How do you bind a surface that is both charged and greasy? Charged side chains are costly to take out of water unless they find a partner, while nonpolar ones are better off covered. Our site, on a DUF1818 family protein from Cyanobacteriota, posed both problems together: a strand in which glutamates alternated with nonpolar residues, beside a helical region bearing several leucines.

Here is the target: MIQREGEGWRLAWDGSRQPFSVLMAGEGWAAELTELEASALRDAVSDLVAQHQGLVDQLMEEESIELELERDPWWLAIEGDRSSWLLRVVLTPEAGQRAVEGSWSVAAARPFSQALQQLFGQP

And here is the starting design, an 87-residue minibinder: RRRLDLDLRPAPAAARRPLSRAERRALRAAFGGSFVVGRWMRYVILMTPKGVYLGPIDDEGNVDPEEFIQLSPDEIEELLELMRAAR

Folding the sequences together gives this model.
């Protein structure tokens, strides 16, 4: 069992709990994910944050930029400048299964994304 | 060397809305299953594994995949310069 948390966010993994072994949370909400859903989220968040940072660097650090990533089963949005950005996620699984919507404030988004990168033994 | 001929008039209020799920699905069907979307002025910037695309947002705030063009590396740099100048 792995558990990480900070102001406005939590991330936990318990491989003995199936199929929903991952918990993620923001301010006032929590959602359970499968390992496949969490792995897809980790990879998508990594890509979106990298794209946002690269574009902010090209446009000057004071610019606030909004980017969206469409990558099944996730839709993500990041909005802000290099140091201060919020993160929103929407899970739309196939066949009308549960949907998940989450968001992290600027204080929580970066620490959450960093914790997510380490999920499942990051290299 | 090509140059972009962009409409830099202020975006209408309708153009500020997030892309609808139907619009995202249409873009995914046209450009592949994974992409990053940016919005600037009256335009959508679509970053895909196949390349970078630019498409207009109409006066109702809709996007149409058929109106997107693929940008060359020089046109991408020109777009970035325009974005910096519009600060």
């Amino acid at each position: 069992m792995i558990q990480r948390e900070g102001e406005g966010w939590r991330l936990a993994w318990d491989g003995s709990r199936q199929p929903f072994s991952v918990l993620m949370a923001g301010e006032g909400w929590a959602a359970e994910l499968t390992e496949l859903e969490a792995s897809a989220l980790r990879d998508a968040v990594s890509d979106l944050v990298a794209q946002h940072q690269g574009l902010v660097d090209q446009l000057m650090e004071e610019e606030s930029i909004e980017l969206e990533l469409e990558r099944d089963p996730w839709w993500l949005a990041i909005e802000g400048d290099r140091s201060s950005w919020l993160l929103r996620v929407v899970l739309t699984p196939e066949a009308g299964q549960r949907a998940v919507e989450g968001s992290w404030s600027v204080a929580a988004a970066r620490p959450f994304s960093q914790a997510l990168q380490q999920l499942f033994g990051q290299p | 060397r090509r140059r972009l001929d962009l409409d830099l008039r202020p975006a209408p209020a309708a153009a500020r809305r997030p892309l609808s799920r139907a619009e995202r699905r249409a873009l995914r069907a046209a450009f592949g299953g994974s992409f990053v979307v940016g919005r600037w002025m009256r335009y959508v910037i679509l970053m895909t594994p196949k390349g970078v695309y630019l498409g207009p947002i109409d006066d109702e705030g809709n996007v149409d995949p058929e109106e997107f063009i693929q940008l060359s590396p020089d046109e991408i740099e020109e777009l970035l310069e325009l974005m910096r100048a519009a600060r």

Every structure and binding outcome that follows came from computation, and none from measurement.

In the starting model, the binder's first strand paired with the target's strand, with backbone hydrogen bonds from binder F35 to target E70 and from binder V37 to target E68. From the binder's first helix, R24 and R28 formed salt bridges with target E70, and R28 also with D72. From its second helix, M83 and R84 rested against target L59. Substitutions were always made in the binder, on the best design so far, which I'll call the template.

## Variant 1: V36M

V36M seemed, in the prediction, to enhance affinity greatly. On the binder's first strand, valine had touched only target L67. Methionine traded that contact for D47, L48 and Q51 in the target's helix and L69 in its strand. Elsewhere, binder M47 gained contact with target Q51, and binder R87 lost its salt bridge to target E63.

Valine is short and branched, whereas methionine is long and flexible, so it probably filled space between helix and strand that valine could not reach. This variant became the template.

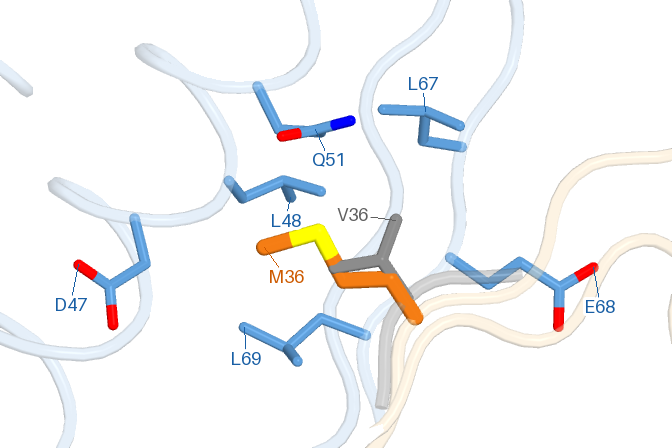
V36M beside target D47, L48, Q51, L67 and L69, with the old side chain in gray, the new one in orange and the target's residues in blue. Only one of the repeated predictions is pictured each time, with dashes for its possible hydrogen bonds; the discussion ignores those that don't recur across predictions.

## Variant 2: F35A+R39E+R87Q

We computed F35A+R39E+R87Q against the template, and the outcome was strongly negative for binding. No reliable complex emerged, so we can only ask what was taken away. On the binder's first strand, F35 had lain against target E70 and R39 had formed a salt bridge with E68, while the terminal R87 had touched target M60. Putting glutamate at 39 plausibly turned attraction into repulsion, but the three substitutions cannot be judged separately.

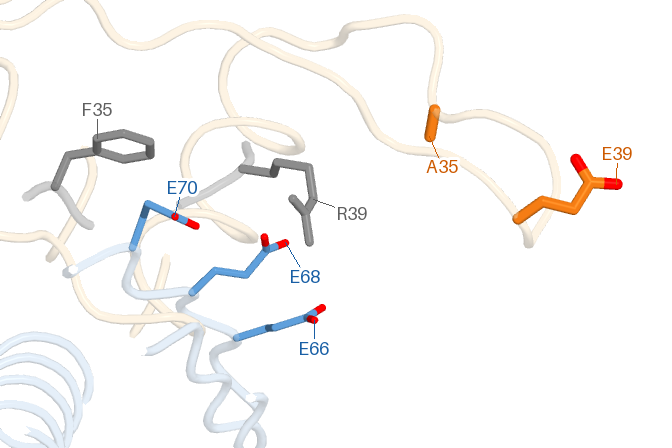
F35A and R39E, laid onto the template's pose, with target E66, E68 and E70.

## Variant 3: S34D

The modelled complex bearing S34D was likely no tighter or looser than the template's. Serine, at the start of the binder's first strand, had hydrogen-bonded to target R71. Aspartate lay against that arginine and formed a salt bridge. Why no gain? Perhaps the cost of stripping water from two charges offset their attraction. The template kept its serine.

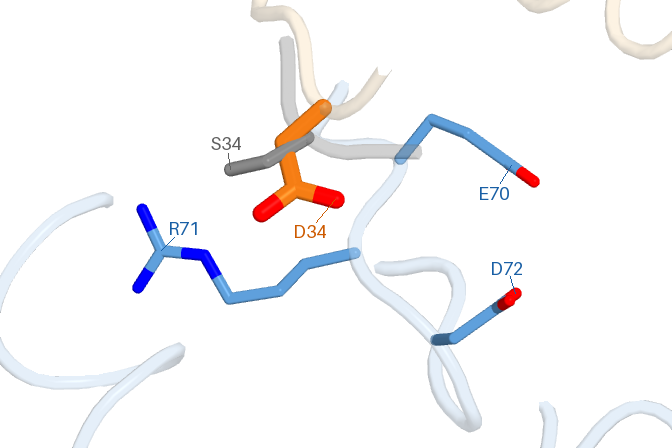
S34D with target E70, R71 and D72.

## Variant 4: R24Y

In our computational screen, R24Y was predicted to weaken binding sharply. Arginine, on the binder's first helix, had paired with target E70 and leaned on W75. Tyrosine touched E68, E70 and W75 and hydrogen-bonded to E68 and W75, which sounds attractive. But the salt bridge was gone, as were binder M47's contact with target Q51 and binder R84's hydrogen bond to the backbone of target Q58.

I would infer that, among these glutamates, a positive charge was worth more than extra neutral contacts. We kept the arginine.

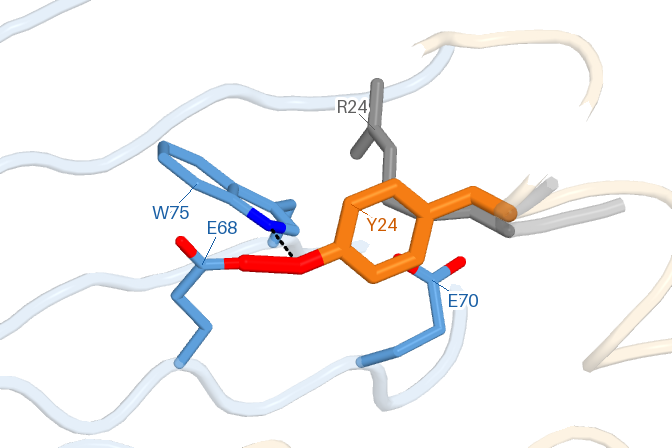
R24Y with target E68, E70 and W75.

## Variant 5: R28D+F35L+R87S

R28D+F35L+R87S appeared to diminish predicted affinity severely. The binder could no longer be placed with confidence. In the template, helical R28 had bridged to target E70 and D72, so an aspartate there would face two like charges. That is a reasonable suspect, although the variant also changed the ring lying on target E70 and the arginine touching target M60.

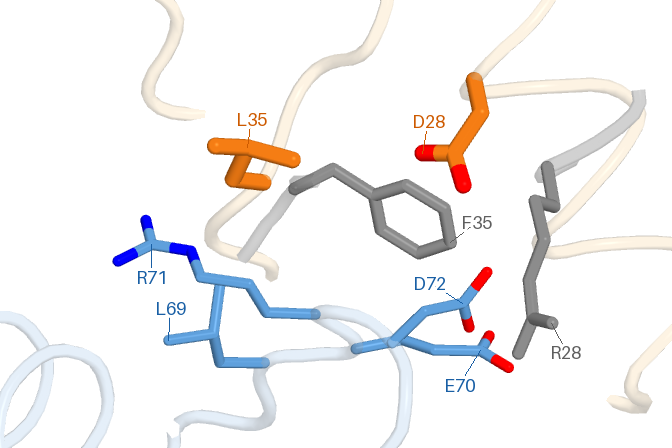
F35L and R28D with target L69, E70, R71 and D72.

## Variant 6: R21Q

For R21Q, the computed outcome against the template was flat for binding. This arginine, on the binder's first helix, had only grazed target T92, and glutamine made no lasting contact. Far along the chain, binder R87 recovered its salt bridge to target E63, with no evident net benefit. So an arginine at the fringe seemed dispensable, even against an acidic site. The template stayed as it was.

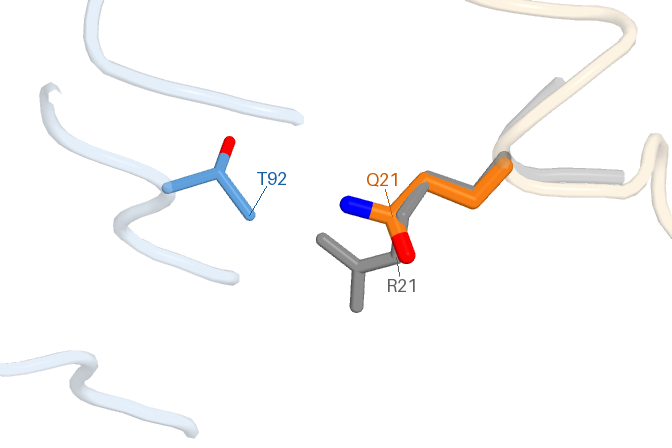
R21Q with target T92.

## Variant 7: R21L+R28E+M47V

With R21L+R28E+M47V, the predicted complex was likely much looser than with the template. It had no dependable arrangement to inspect. Binder position 21 had hardly touched the target, so suspicion falls more on the others. R28E again put an acid where arginine had met target E70 and D72, and M47V shortened the side chain on the binder's second strand that had reached target Q51. Either could have contributed.

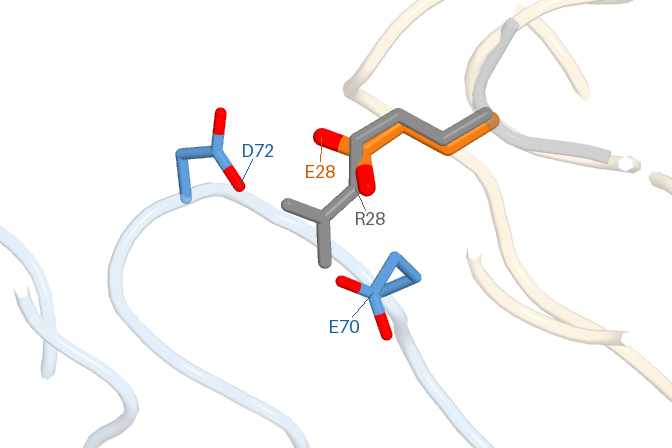
R28E, laid onto the template's pose, with target E70 and D72.

## Variant 8: R24W+M36R+R87W

Our screen predicted that R24W+M36R+R87W would weaken binding greatly. Again, no convincing complex formed. Tryptophan at 24 removed the charge that had paired with target E70, and at 87 it replaced the arginine beside target M60. Arginine at 36 would bring a charge to where methionine had nestled against target L48 and L69. Target D47 was nearby, but burying a charge among leucines is usually expensive. We cannot apportion the damage.

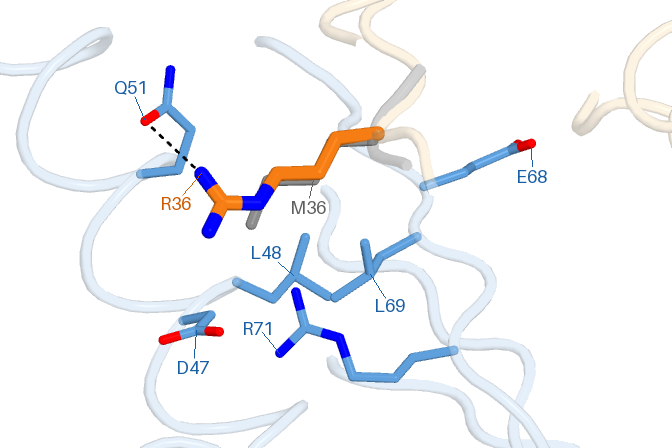
M36R with target D47, L48, Q51, L69 and R71.

## Variant 9: V37P

V37P seemed to cut modelled affinity drastically, and left no trustworthy binding geometry. Valine's contact with target E68 had been a hydrogen bond between backbones. Proline has no amide hydrogen to donate, and its ring restricts the backbone in a way that suits strands poorly. Most likely, this one substitution disrupted the pairing of the two strands.

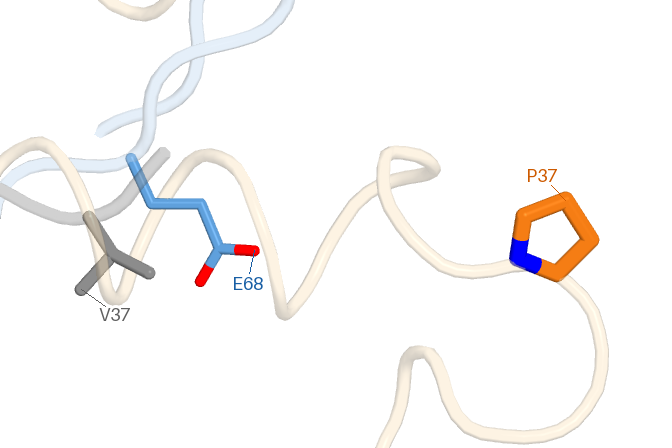
V37P, laid onto the template's pose, with target E68.

## Variant 10: F35G+R39A+M83R

Computed against the template, F35G+R39A+M83R came out heavily negative for binding. How it would sit on the target remained unresolved. Glycine removed the ring beside target E70 and may have made the binder's strand floppier. Alanine could not keep R39's salt bridge to target E68. And on the second helix, a charge replaced the methionine that had covered target L59. Each was a plausible liability, and none was tested alone.

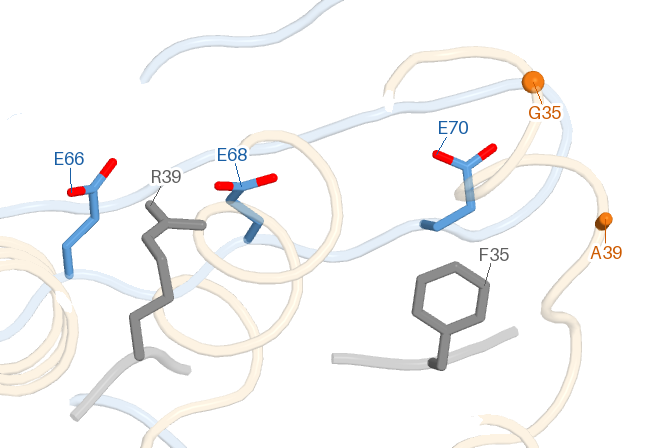
F35G and R39A, laid onto the template's pose, with target E66, E68 and E70.

## Variant 11: L19N+R21K+R24F

The complex bearing L19N+R21K+R24F was predicted to be far looser than the template's, with no well-defined docking. Binder L19, in a loop, had only brushed target E68, and R21 was similarly marginal at target T92. Phenylalanine at 24, however, could not preserve the salt bridge to target E70. That fits the tyrosine result, though L19N might also have disturbed the binder's own fold.

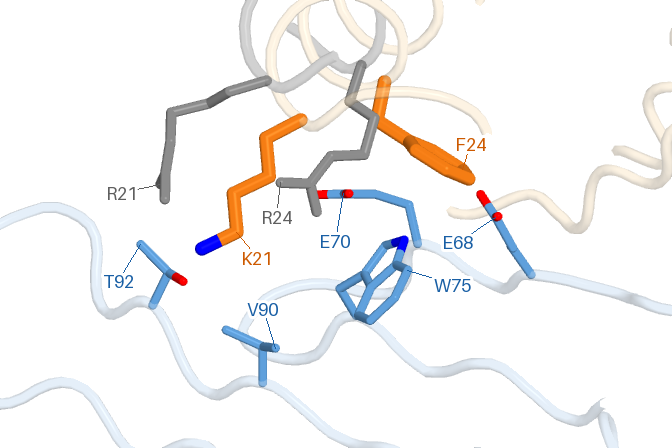
R24F and R21K with target E68, E70, W75 and T92.

## Variant 12: V37I

In our screen, V37I was predicted to leave binding essentially unchanged. Isoleucine kept the backbone hydrogen bond to target E68 and added some side-chain contact with it. Like valine, and unlike proline, it is comfortable in a strand. This position apparently needed the right backbone more than extra bulk, and the template retained valine.

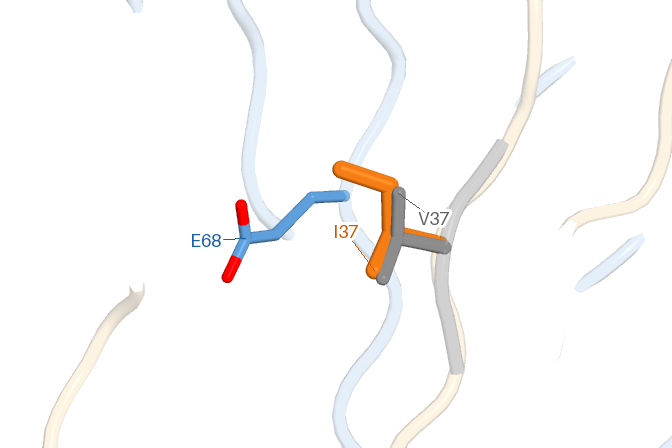
V37I with target E68.

## Variant 13: R21H+M47I+R84A

R21H+M47I+R84A seemed to lower predicted affinity a great deal. None of the new side chains held a steady contact with the target. Little was lost at 21, but binder M47 had touched target Q51, and binder R84 had lain on target L59 while hydrogen-bonding to the backbone of Q58. Even the unchanged binder R24 lost its salt bridge to target E70. Shortening the side chains that reached the target's helical region may have loosened the wider interface.

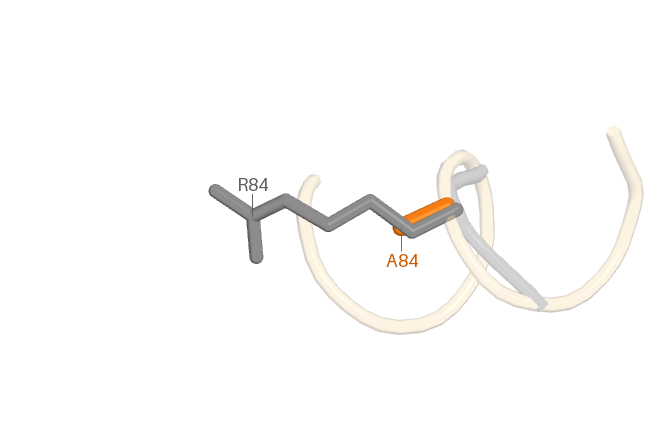
R84A, with the old binder laid onto the new pose and no target residue close enough to be drawn.

## Variant 14: F35Y

We computed F35Y against the template, and the outcome was strongly negative for binding. Tyrosine adds only a hydroxyl, and it kept both the backbone hydrogen bond and the side-chain contact with target E70. Those local contacts do not explain the result. Elsewhere, binder R24 lost its salt bridge to target E70 and binder M47 lost touch with target Q51, so the hydroxyl may have shifted the binder's fit. Phenylalanine stayed.

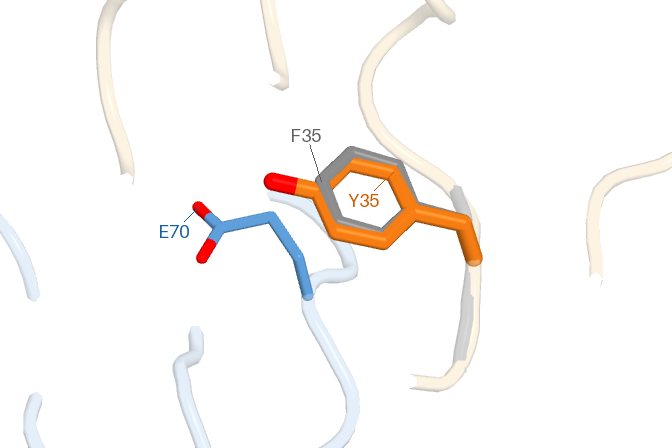
F35Y with target E70.

## Variant 15: G38L

The modelled complex bearing G38L was likely tighter than the template's. Glycine, on the binder's first strand, had made glancing contact with target E66 and L67. Leucine extended that to L55 and I65, still lightly, and binder M36 now also lay against target L67.

Because side chains alternate along a strand, 38 shared a face with 36, toward the target's nonpolar residues. Leucine may have extended that patch, steadied the strand, or both. This variant became the template.

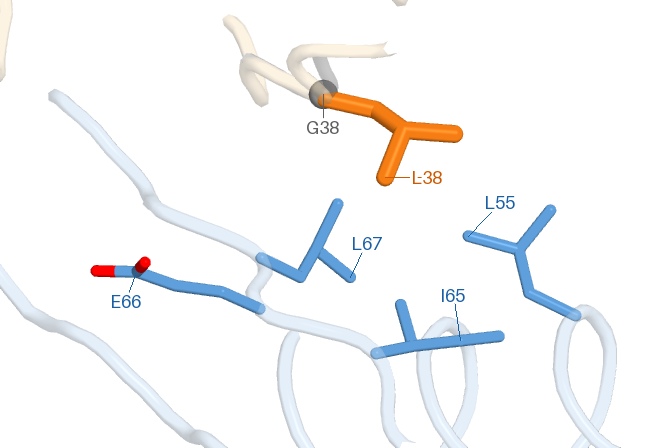
G38L with target L55, I65, E66 and L67.

## Variant 16: E23N+S34D+E60D

In our computational screen, E23N+S34D+E60D was predicted to strengthen binding. Binder positions 23, in the first helix, and 60, in a loop, had no persistent target contact before or after. D34 again replaced a hydrogen bond to target R71 with a salt bridge, and neighboring binder G33 gained a backbone hydrogen bond to target D72.

That may have lengthened the strand pairing. But S34D alone had been neutral on the earlier template, so the credit belongs to the set, which was carried forward.

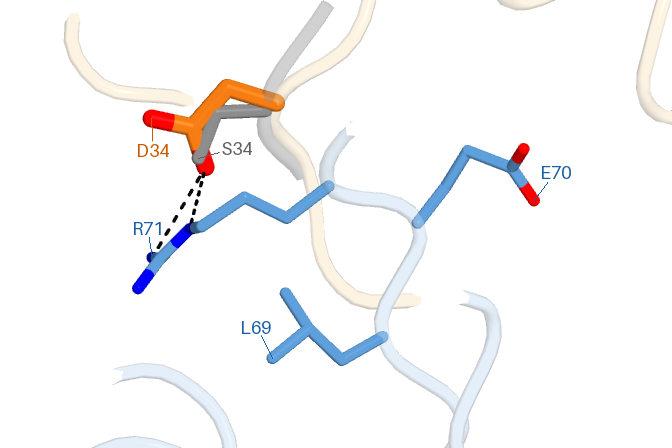
S34D with target L69, E70 and R71.

## What the target asked for

The best design overall carried E23N+S34D+V36M+G38L+E60D. It was predicted to bind far better than the starting design, through a confidently modelled interface.

Here is its sequence: RRRLDLDLRPAPAAARRPLSRANRRALRAAFGGDFMVLRWMRYVILMTPKGVYLGPIDDDGNVDPEEFIQLSPDEIEELLELMRAAR

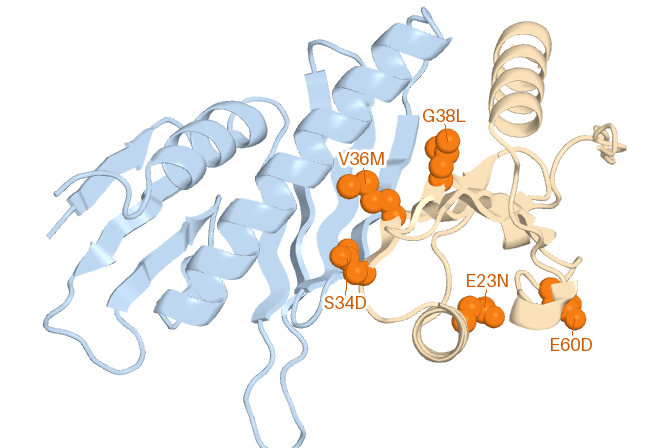
The whole final complex, with the target in pale blue, the binder in pale orange and the side chains that differ from the start as orange spheres.

The predictions favored, first, an unbroken strand pairing, with binder G33, F35 and V37 hydrogen-bonded to the backbone of target D72, E70 and E68. Position 35 did best as phenylalanine, and 37 accepted valine or isoleucine.

Second, they favored long nonpolar side chains on one face of that strand: methionine at 36, between the target's helix and strand, and leucine at 38, which in the final model rested on target L55. Binder M47 against target Q51, and binder M83 and R84 against target L59, completed this side, although their value was never isolated.

Third, they favored arginines facing the acids, with binder R24 and R28 at target E70, and binder R39 at target E66 and E68. The evidence was most direct for R24. Aspartate at 34 suited target R71 without helping by itself, and the fringe position 21 could do without its charge.

The predictions argued against proline at 37, tyrosine at 35 and an aromatic ring in place of R24. Less certainly, since these changes came only in combinations, they also disfavored acids at 28 or 39 and positive charges at the nonpolar positions 36 and 83.